Scientist: The target is a MoaD/ThiS family protein from Neisseria: MITILYFGVLKQQLNTEREEINWSGGTGSELLALLNSRGGEWAQYLNTQYIFRLVINKKISSWNDIIPDNAEVGFLPPVTGG

The starting binder is a nanobody, numbered sequentially along its chain: QVQLQESGGGLVQPGGSLRLSCAASGSSSRIIFEGWYRQAPGKQREQVATINFFGEAYYADSVKGRFTISRDNAKNTVYLQMNSLKPEDTAVYYCNAYFRSRGAELEASWGQGTQVTVSS

Predicted complex (target, then binder):
């Protein structure tokens, strides 16, 4: 299980502030693919073009970094206007 | 590489049922999710149903309660049970798998498609 926190406009767009999901390890990109498989607003708003920063256990991280099990993951939305 | 082969399409009357199969073959990879998409003439391809590595299933609103996705890991096969079919379900159905390749990059594979036609 990992905890996901959605910040800023993502919280509003997904109507979700936090959730816990099944997880057995993997990269940030794999987590995005898992969430995108839900379709709808997840597939629409969670992709690497629009997500500015990935935070793993309060550390700014890259999409190729490993998210361990029991991690806290944050998604920061893209900066408005560039 | 993961290769996908669909089967089970055909012609069916409204209210009828079909079961689509998607057999996966090729080298072992970590599959993130698998699913079914469809494309009707003149329309964009849309997601129908997906099932992730943990067995959690997601459905388009238009098919909820009528379609069921399932996976048989022993056969490397994903199924789409389609019940209470409507003319609006007429489309080419494509299976898809999203997986991590040996180079750690995420890749997608698509089947060639299978036609489902619900009475004209």
């Amino acid at each position: 299980m990992i905890t996901i926190l959605y910040f800023g406009v993502l919280k509003q767009q997904l109507n979700t502030e936090r959730e816990e999901i099944n997880w057995s390890g993997g990269t940030g990109s794999e987590l995005l693919a898992l969430l995108n498989s839900r379709g709808g607003e997840w597939a629409q708003y969670l992709n690497t073009q629009y997500i500015f920063r990935l935070v793993i256990n309060k550390k700014i991280s890259s999409w190729n970094d490993i998210i361990p099990d029991n991690a806290e993951v944050g998604f920061l939305p893209p900066v408005t206007g560039g | 590489q993961v290769q996908l082969q669909e089967s089970g399409g055909g012609l069916v009357q409204p209210g009828g049922s079909l079961r689509l199969s998607c057999a996966a073959s090729g080298s072992s990879s970590r599959i993130i999710f698998e699913g079914w998409y469809r494309q009707a003439p003149g329309k964009q391809r849309e997601q129908v149903a997906t099932i992730n590595f943990f067995g959690e299933a997601y459905y388009a609103d238009s098919v909820k309660g009528r379609f069921t996705i399932s996976r048989d890991n022993a056969k490397n096969t994903v199924y789409l049970q389609m019940n209470s079919l409507k003319p609006e379900d007429t489309a080419v159905y494509y299976c898809n798998a999203y997986f991590r390749s040996r180079g750690a990059e995420l890749e997608a594979s698509w089947g060639q498609g299978t036609q489902v036609t619900v009475s004209s």

Colleague: Structures and binding changes alike come from a computational model of the interface, not from measurement.

Scientist: Is the binder worse after Ile32His and Asn52Leu?

Colleague: Yes, it is predicted to bind far worse. In the starting design, Ile32 in CDR1 rests against the target's helical Glu30, Ala33 and Leu34, and Asn52 in CDR2 also meets Leu34. The mutant has no reliable pose. Polar histidine may suit that largely nonpolar patch poorly, but either edit could be responsible. The start remains the baseline.

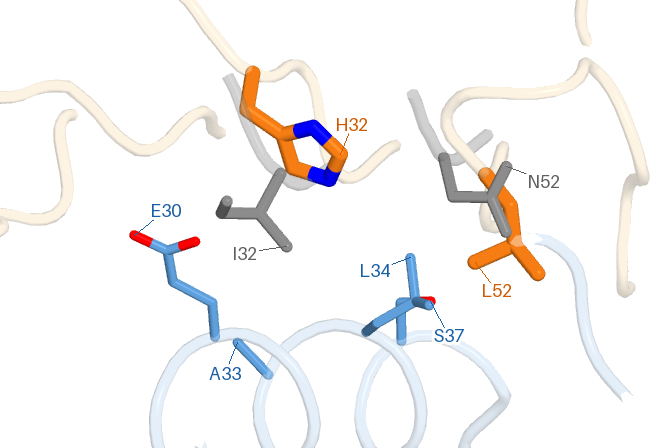
Ile32His and Asn52Leu overlaid on the baseline pose, with old side chains gray, new ones orange, and target Glu30, Ala33, Leu34 and Ser37 blue. Dashes in these pictures mark polar contacts in a single prediction; the text counts only contacts that most of the models share.

Scientist: Up, down, or flat: binding after Tyr58Leu?

Colleague: Sharply down in the prediction, with no dependable placement. Tyr58 in CDR2 lies against target Arg38. An aromatic ring offers arginine a broad, flat face, which branched leucine probably cannot replace.

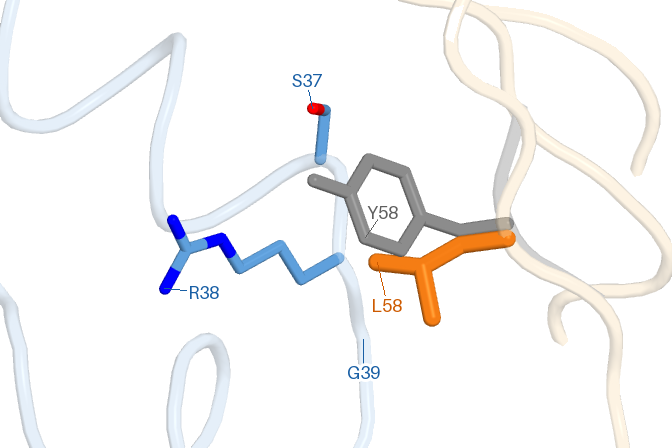
Tyr58Leu overlaid on the baseline pose, beside target Ser37, Arg38 and Gly39.

Scientist: Could Ile32Arg with Phe54Tyr cost the binder some grip?

Colleague: Yes, the modelled grip loosens greatly, and the pose is uncertain. Arginine brings a long, charged chain to Ile32's spot on the helix. Tyrosine adds a hydroxyl to the CDR2 ring that touches target Asn22, Trp23, Ser24 and Leu34. This mutant cannot separate their effects.

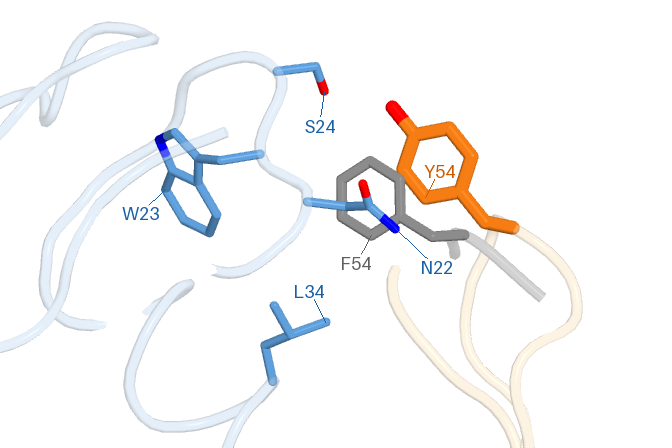
Phe54Tyr overlaid on the baseline pose, beside target Asn22, Trp23, Ser24 and Leu34.

Scientist: Is Arg30His with Ile32Arg a neutral change?

Colleague: No, it is predicted to be very detrimental. Arg30 in CDR1 forms a salt bridge with target Glu30 and a hydrogen bond to the target's Gly25 backbone. Shorter, mostly uncharged histidine might lose both, though no trustworthy pose shows this. Ile32 is also replaced again, so neither edit can be singled out.

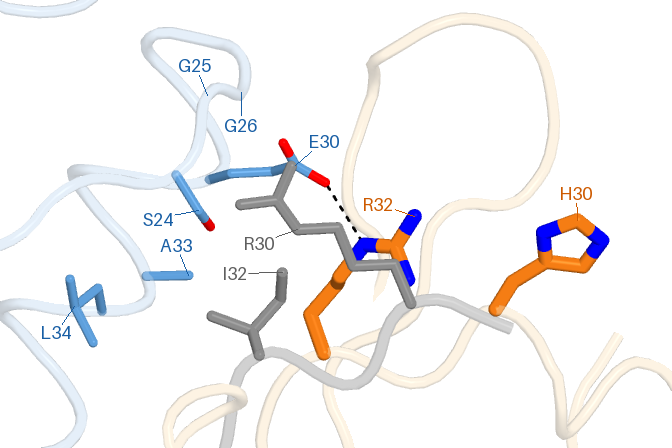
Arg30His and Ile32Arg near target Gly25, Glu30, Ala33 and Leu34.

Scientist: How would you describe the impact of Arg100Lys?

Colleague: Negligible, the model suggests. Like arginine, lysine at this CDR3 position lies against target Glu30 and forms a salt bridge with it, so either positive side chain seems to serve. The baseline keeps arginine.

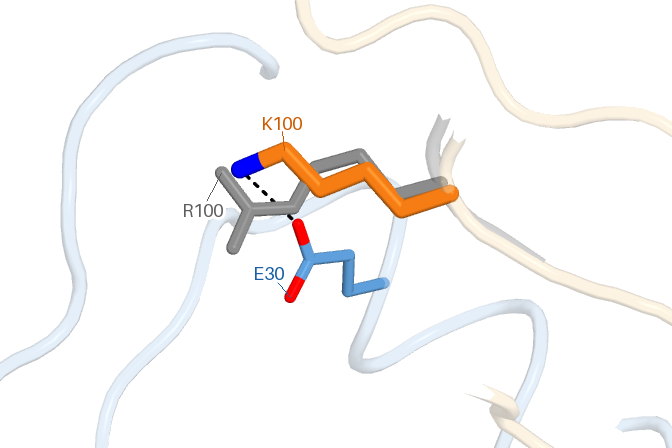
Arg100Lys beside target Glu30.

Scientist: Does Arg100Tyr make the binder stickier?

Colleague: No, it is expected to be much less sticky, and its placement is unclear. Tyrosine has bulk but no positive charge, so losing the salt bridge to target Glu30 is a likely cause.

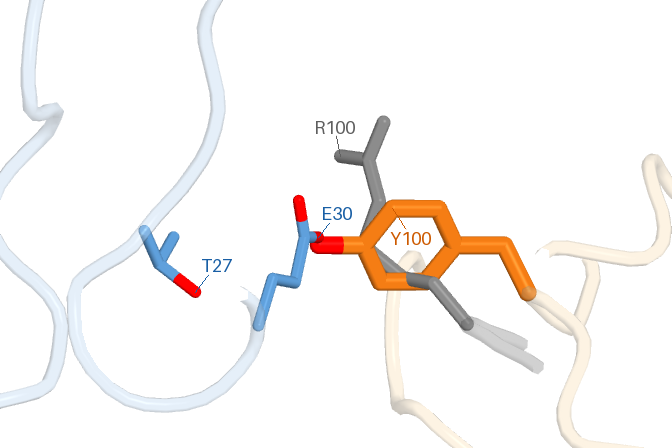
Arg100Tyr overlaid on the baseline pose, beside target Thr27 and Glu30.

Scientist: Is the binder worse than the baseline after Asn52Asp?

Colleague: Yes, far worse by prediction, without a settled pose. Aspartate has nearly asparagine's shape, but a negative charge may be costly to bury against the target's hydrophobic Leu34.

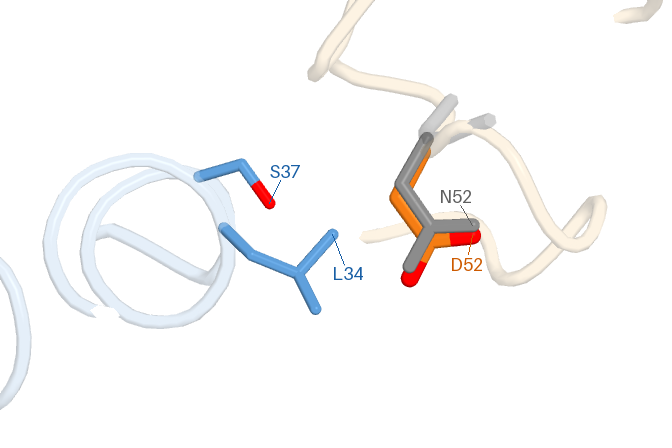
Asn52Asp beside target Leu34 and Ser37.

Scientist: Does binding go up, go down or stay flat with Thr50Leu and Phe54Tyr?

Colleague: Computed binding goes far down, leaving no reliable pose. Thr50 in CDR2 touches target Ser37 and hydrogen-bonds to its backbone. Leucine is larger and has no hydroxyl, which could spoil that fit, although the edit at binder position 54 clouds the reading.

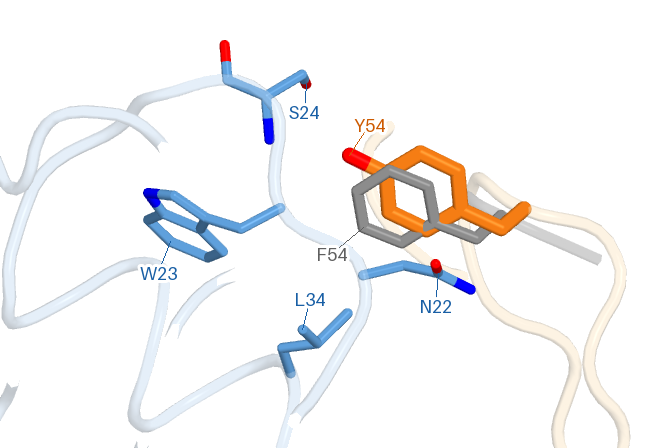
Phe54Tyr overlaid on the baseline pose, near target Asn22, Trp23, Ser24 and Leu34.

Scientist: Could Phe54Tyr alone loosen the grip?

Colleague: No, the predicted grip tightens, and this mutant becomes the baseline. The ring still meets target Asn22, Trp23 and Leu34, while the contact with Ser24 turns into hydrogen bonds to its backbone and side chain. A ring with a polar tip seems to suit this loop. That points to Ile32Arg and Thr50Leu as the harmful partners in the earlier pairs.

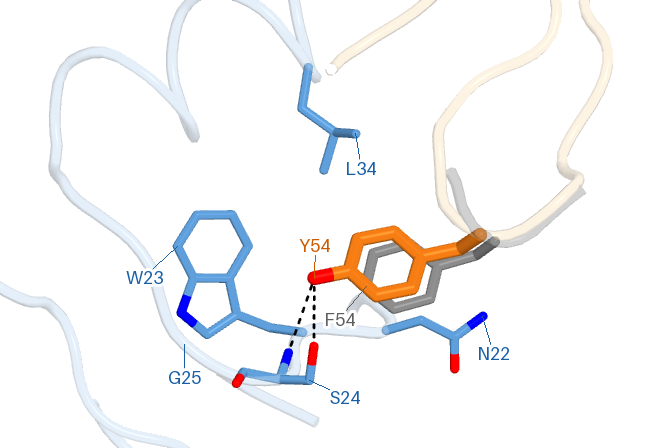
Phe54Tyr among target Asn22, Trp23, Ser24, Gly25 and Leu34.

Scientist: Is Arg100Val neutral for binding?

Colleague: No, it is strongly detrimental in the model. Valine still touches target Glu30 but cannot form the salt bridge. Binder Arg30, Tyr98 and Leu106 also lose their respective contacts with target Gly25, Ala33 and Glu30. New packing, from binder Phe33 to target Asn36 and binder Leu106 to target Ala33, apparently cannot compensate.

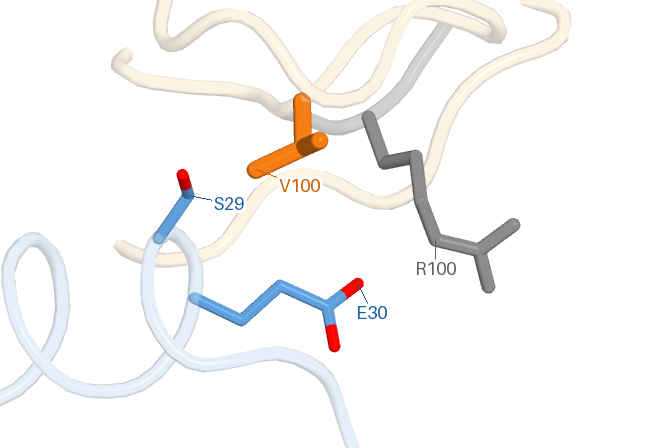
Arg100Val beside target Ser29 and Glu30.

Scientist: What impact does Tyr54Glu have?

Colleague: A very negative one is predicted, with no convincing pose. Glutamate can accept hydrogen bonds, but it lacks the ring that covers target Trp23 and Leu34, and its charge probably suits those neighbours poorly.

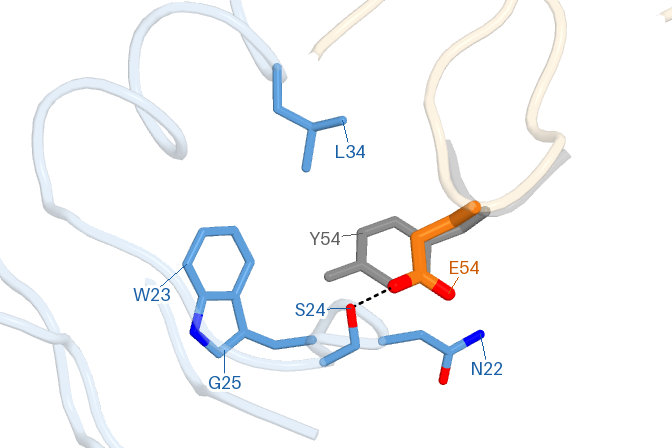
Tyr54Glu among target Asn22, Trp23, Ser24, Gly25 and Leu34.

Scientist: Do Phe33Tyr and Ala108Ser make the binder stickier?

Colleague: Yes, stickier as modelled, and both join the baseline. Tyr33 in CDR1 sits against target Ala33 and Ser37 just as phenylalanine does. Position 108 in CDR3 makes no lasting target contact either way. Each edit adds a hydroxyl, but the contacts neither explain the gain nor show which matters.

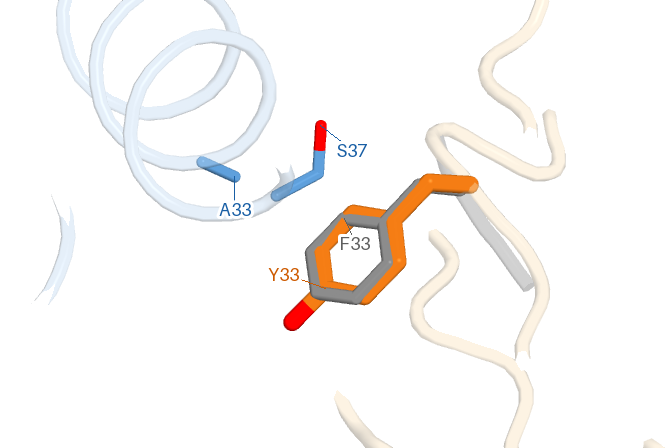
Phe33Tyr beside target Ala33 and Ser37.

Scientist: Is the binder worse after Asn52Asp with Arg100Ser?

Colleague: Yes, it is predicted to bind worse. Asp52 stays against target Leu34, and Ser100 still touches target Glu30, with a hydrogen bond replacing the salt bridge. Binder Glu56 loses its hydrogen bond to target Asn22. Both edits make the binder more negative, and either could contribute.

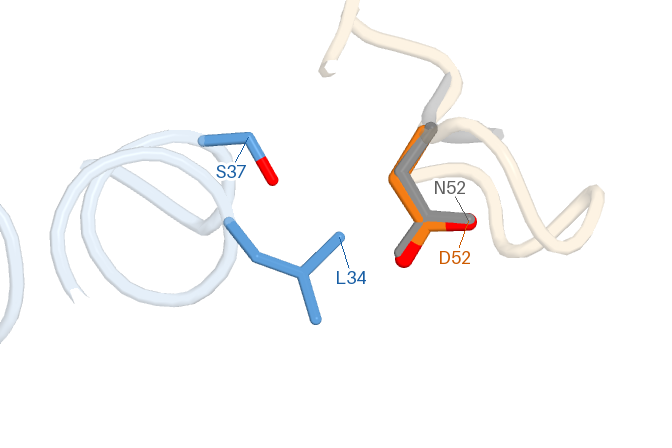
Asn52Asp near target Leu34 and Ser37.

Scientist: And Asn52Asp alone on this baseline: up, down, or flat?

Colleague: Down, the model says, even with Arg100 intact. The contact with target Leu34 persists, so I infer a cost from the charge rather than from lost packing.

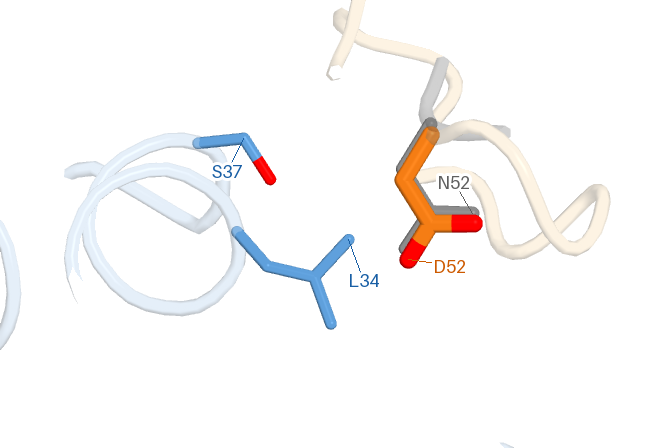
Asn52Asp with target Leu34 and Ser37.

Scientist: Could Phe53Arg cost some grip?

Colleague: No, the expected grip stays about as before, and the baseline keeps phenylalanine. This CDR2 residue only grazes target Ser24, and arginine only brushes target Gly25. So marginal a position can apparently tolerate a large change in chemistry.

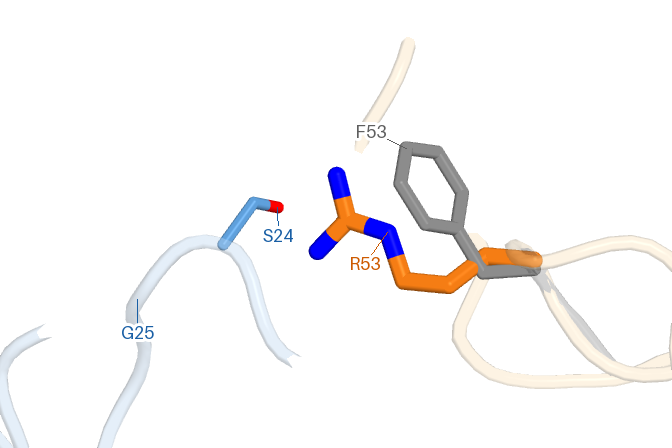
Phe53Arg near target Ser24 and Gly25.

Scientist: Is Tyr33Phe with Tyr54Asn neutral?

Colleague: No, it is predicted to be detrimental. Binder Phe33 keeps the contacts with target Ala33 and Ser37. The smaller Asn54 touches target Asn22 and hydrogen-bonds to its backbone, but gives up Trp23, Ser24 and Leu34. Binder Phe53 picks up target Trp23 and Leu34, while binder Glu56 loses its bond to Asn22. The missing ring at 54 is a plausible cause, though neither edit is isolated.

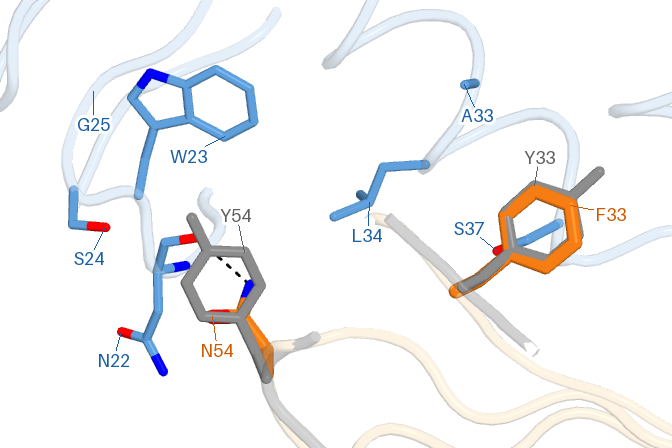
Tyr33Phe and Tyr54Asn with target Asn22, Trp23, Ser24, Ala33, Leu34 and Ser37.

Scientist: How would you describe the impact of Phe99Tyr?

Colleague: Positive, according to the prediction, so it enters the baseline. Neither ring at this CDR3 position touches the target consistently. The hydroxyl might influence the loop's shape, but the contacts leave the gain unexplained.

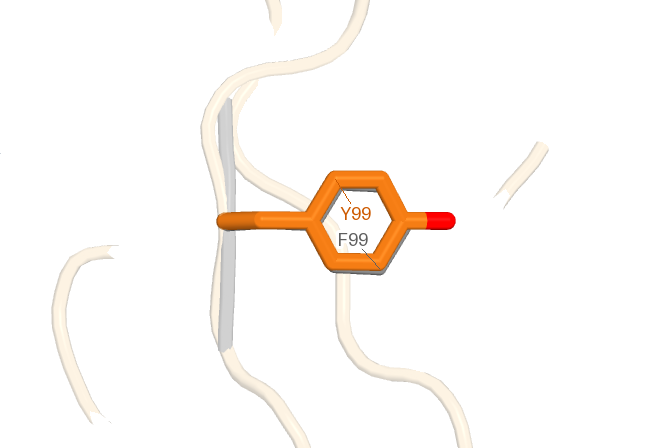
Phe99Tyr, with no target residue close enough to draw.

Scientist: Does Asn52Asp make this baseline stickier?

Colleague: No, it is computed to be less sticky, so asparagine stays. Aspartate still meets target Leu34, while binder Glu56 loses its hydrogen bond to target Asn22. That loss does not accompany every Asp52 mutant, so the charge remains the more consistent explanation.

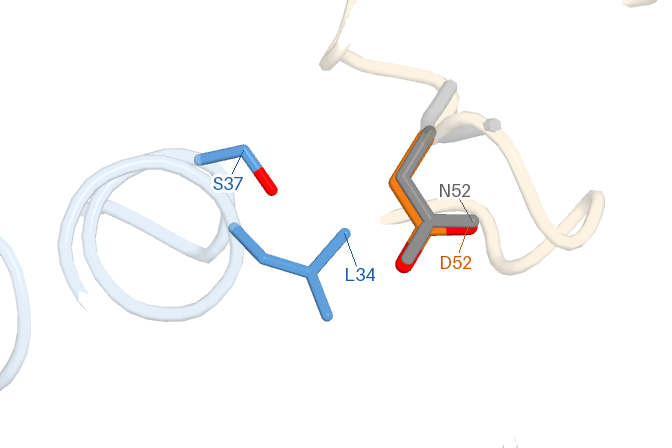
Asn52Asp alongside target Leu34 and Ser37.

Scientist: Which design is best overall?

Colleague: The one carrying Phe33Tyr, Phe54Tyr, Phe99Tyr and Ala108Ser. Its interface is confidently modelled, and it is predicted to bind far better than the start: QVQLQESGGGLVQPGGSLRLSCAASGSSSRIIYEGWYRQAPGKQREQVATINFYGEAYYADSVKGRFTISRDNAKNTVYLQMNSLKPEDTAVYYCNAYYRSRGAELESSWGQGTQVTVSS

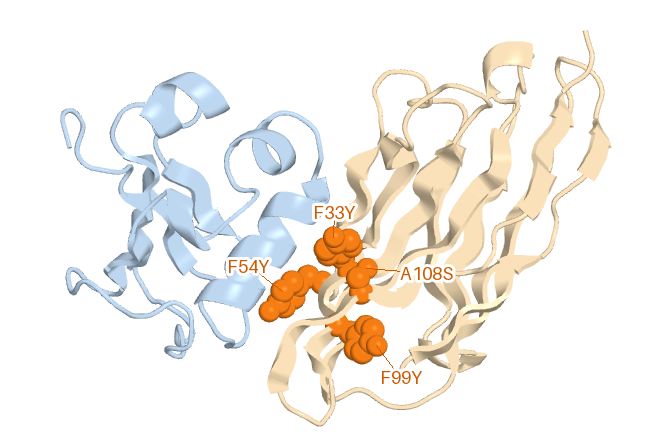
The whole final complex, with the target pale blue, the binder pale orange and side chains that differ from the start as orange spheres.

Scientist: What does this target want from a binder?

Colleague: The predictions favor close packing on its helix, with polar contacts around it. Binder position 100 does best with a positive side chain facing target Glu30. Position 54 does best with tyrosine, which covers target Trp23 and Leu34 while bonding to Ser24. Along the helix, the predictions favor keeping the binder's nonpolar Ile32, small polar Thr50, neutral Asn52 and aromatic Tyr58.

Binder Arg30, Gln47 and Glu56 add hydrogen bonds, and Tyr98 and Leu106 add packing, though none is tested alone. Tyr99 and the pairing of Tyr33 with Ser108 are also favored in the binder, for reasons the contacts do not reveal.

The predictions argue against arginine at 32, leucine at 50 or 58, a negative charge at 52 or 54, and giving up the positive charge at 100.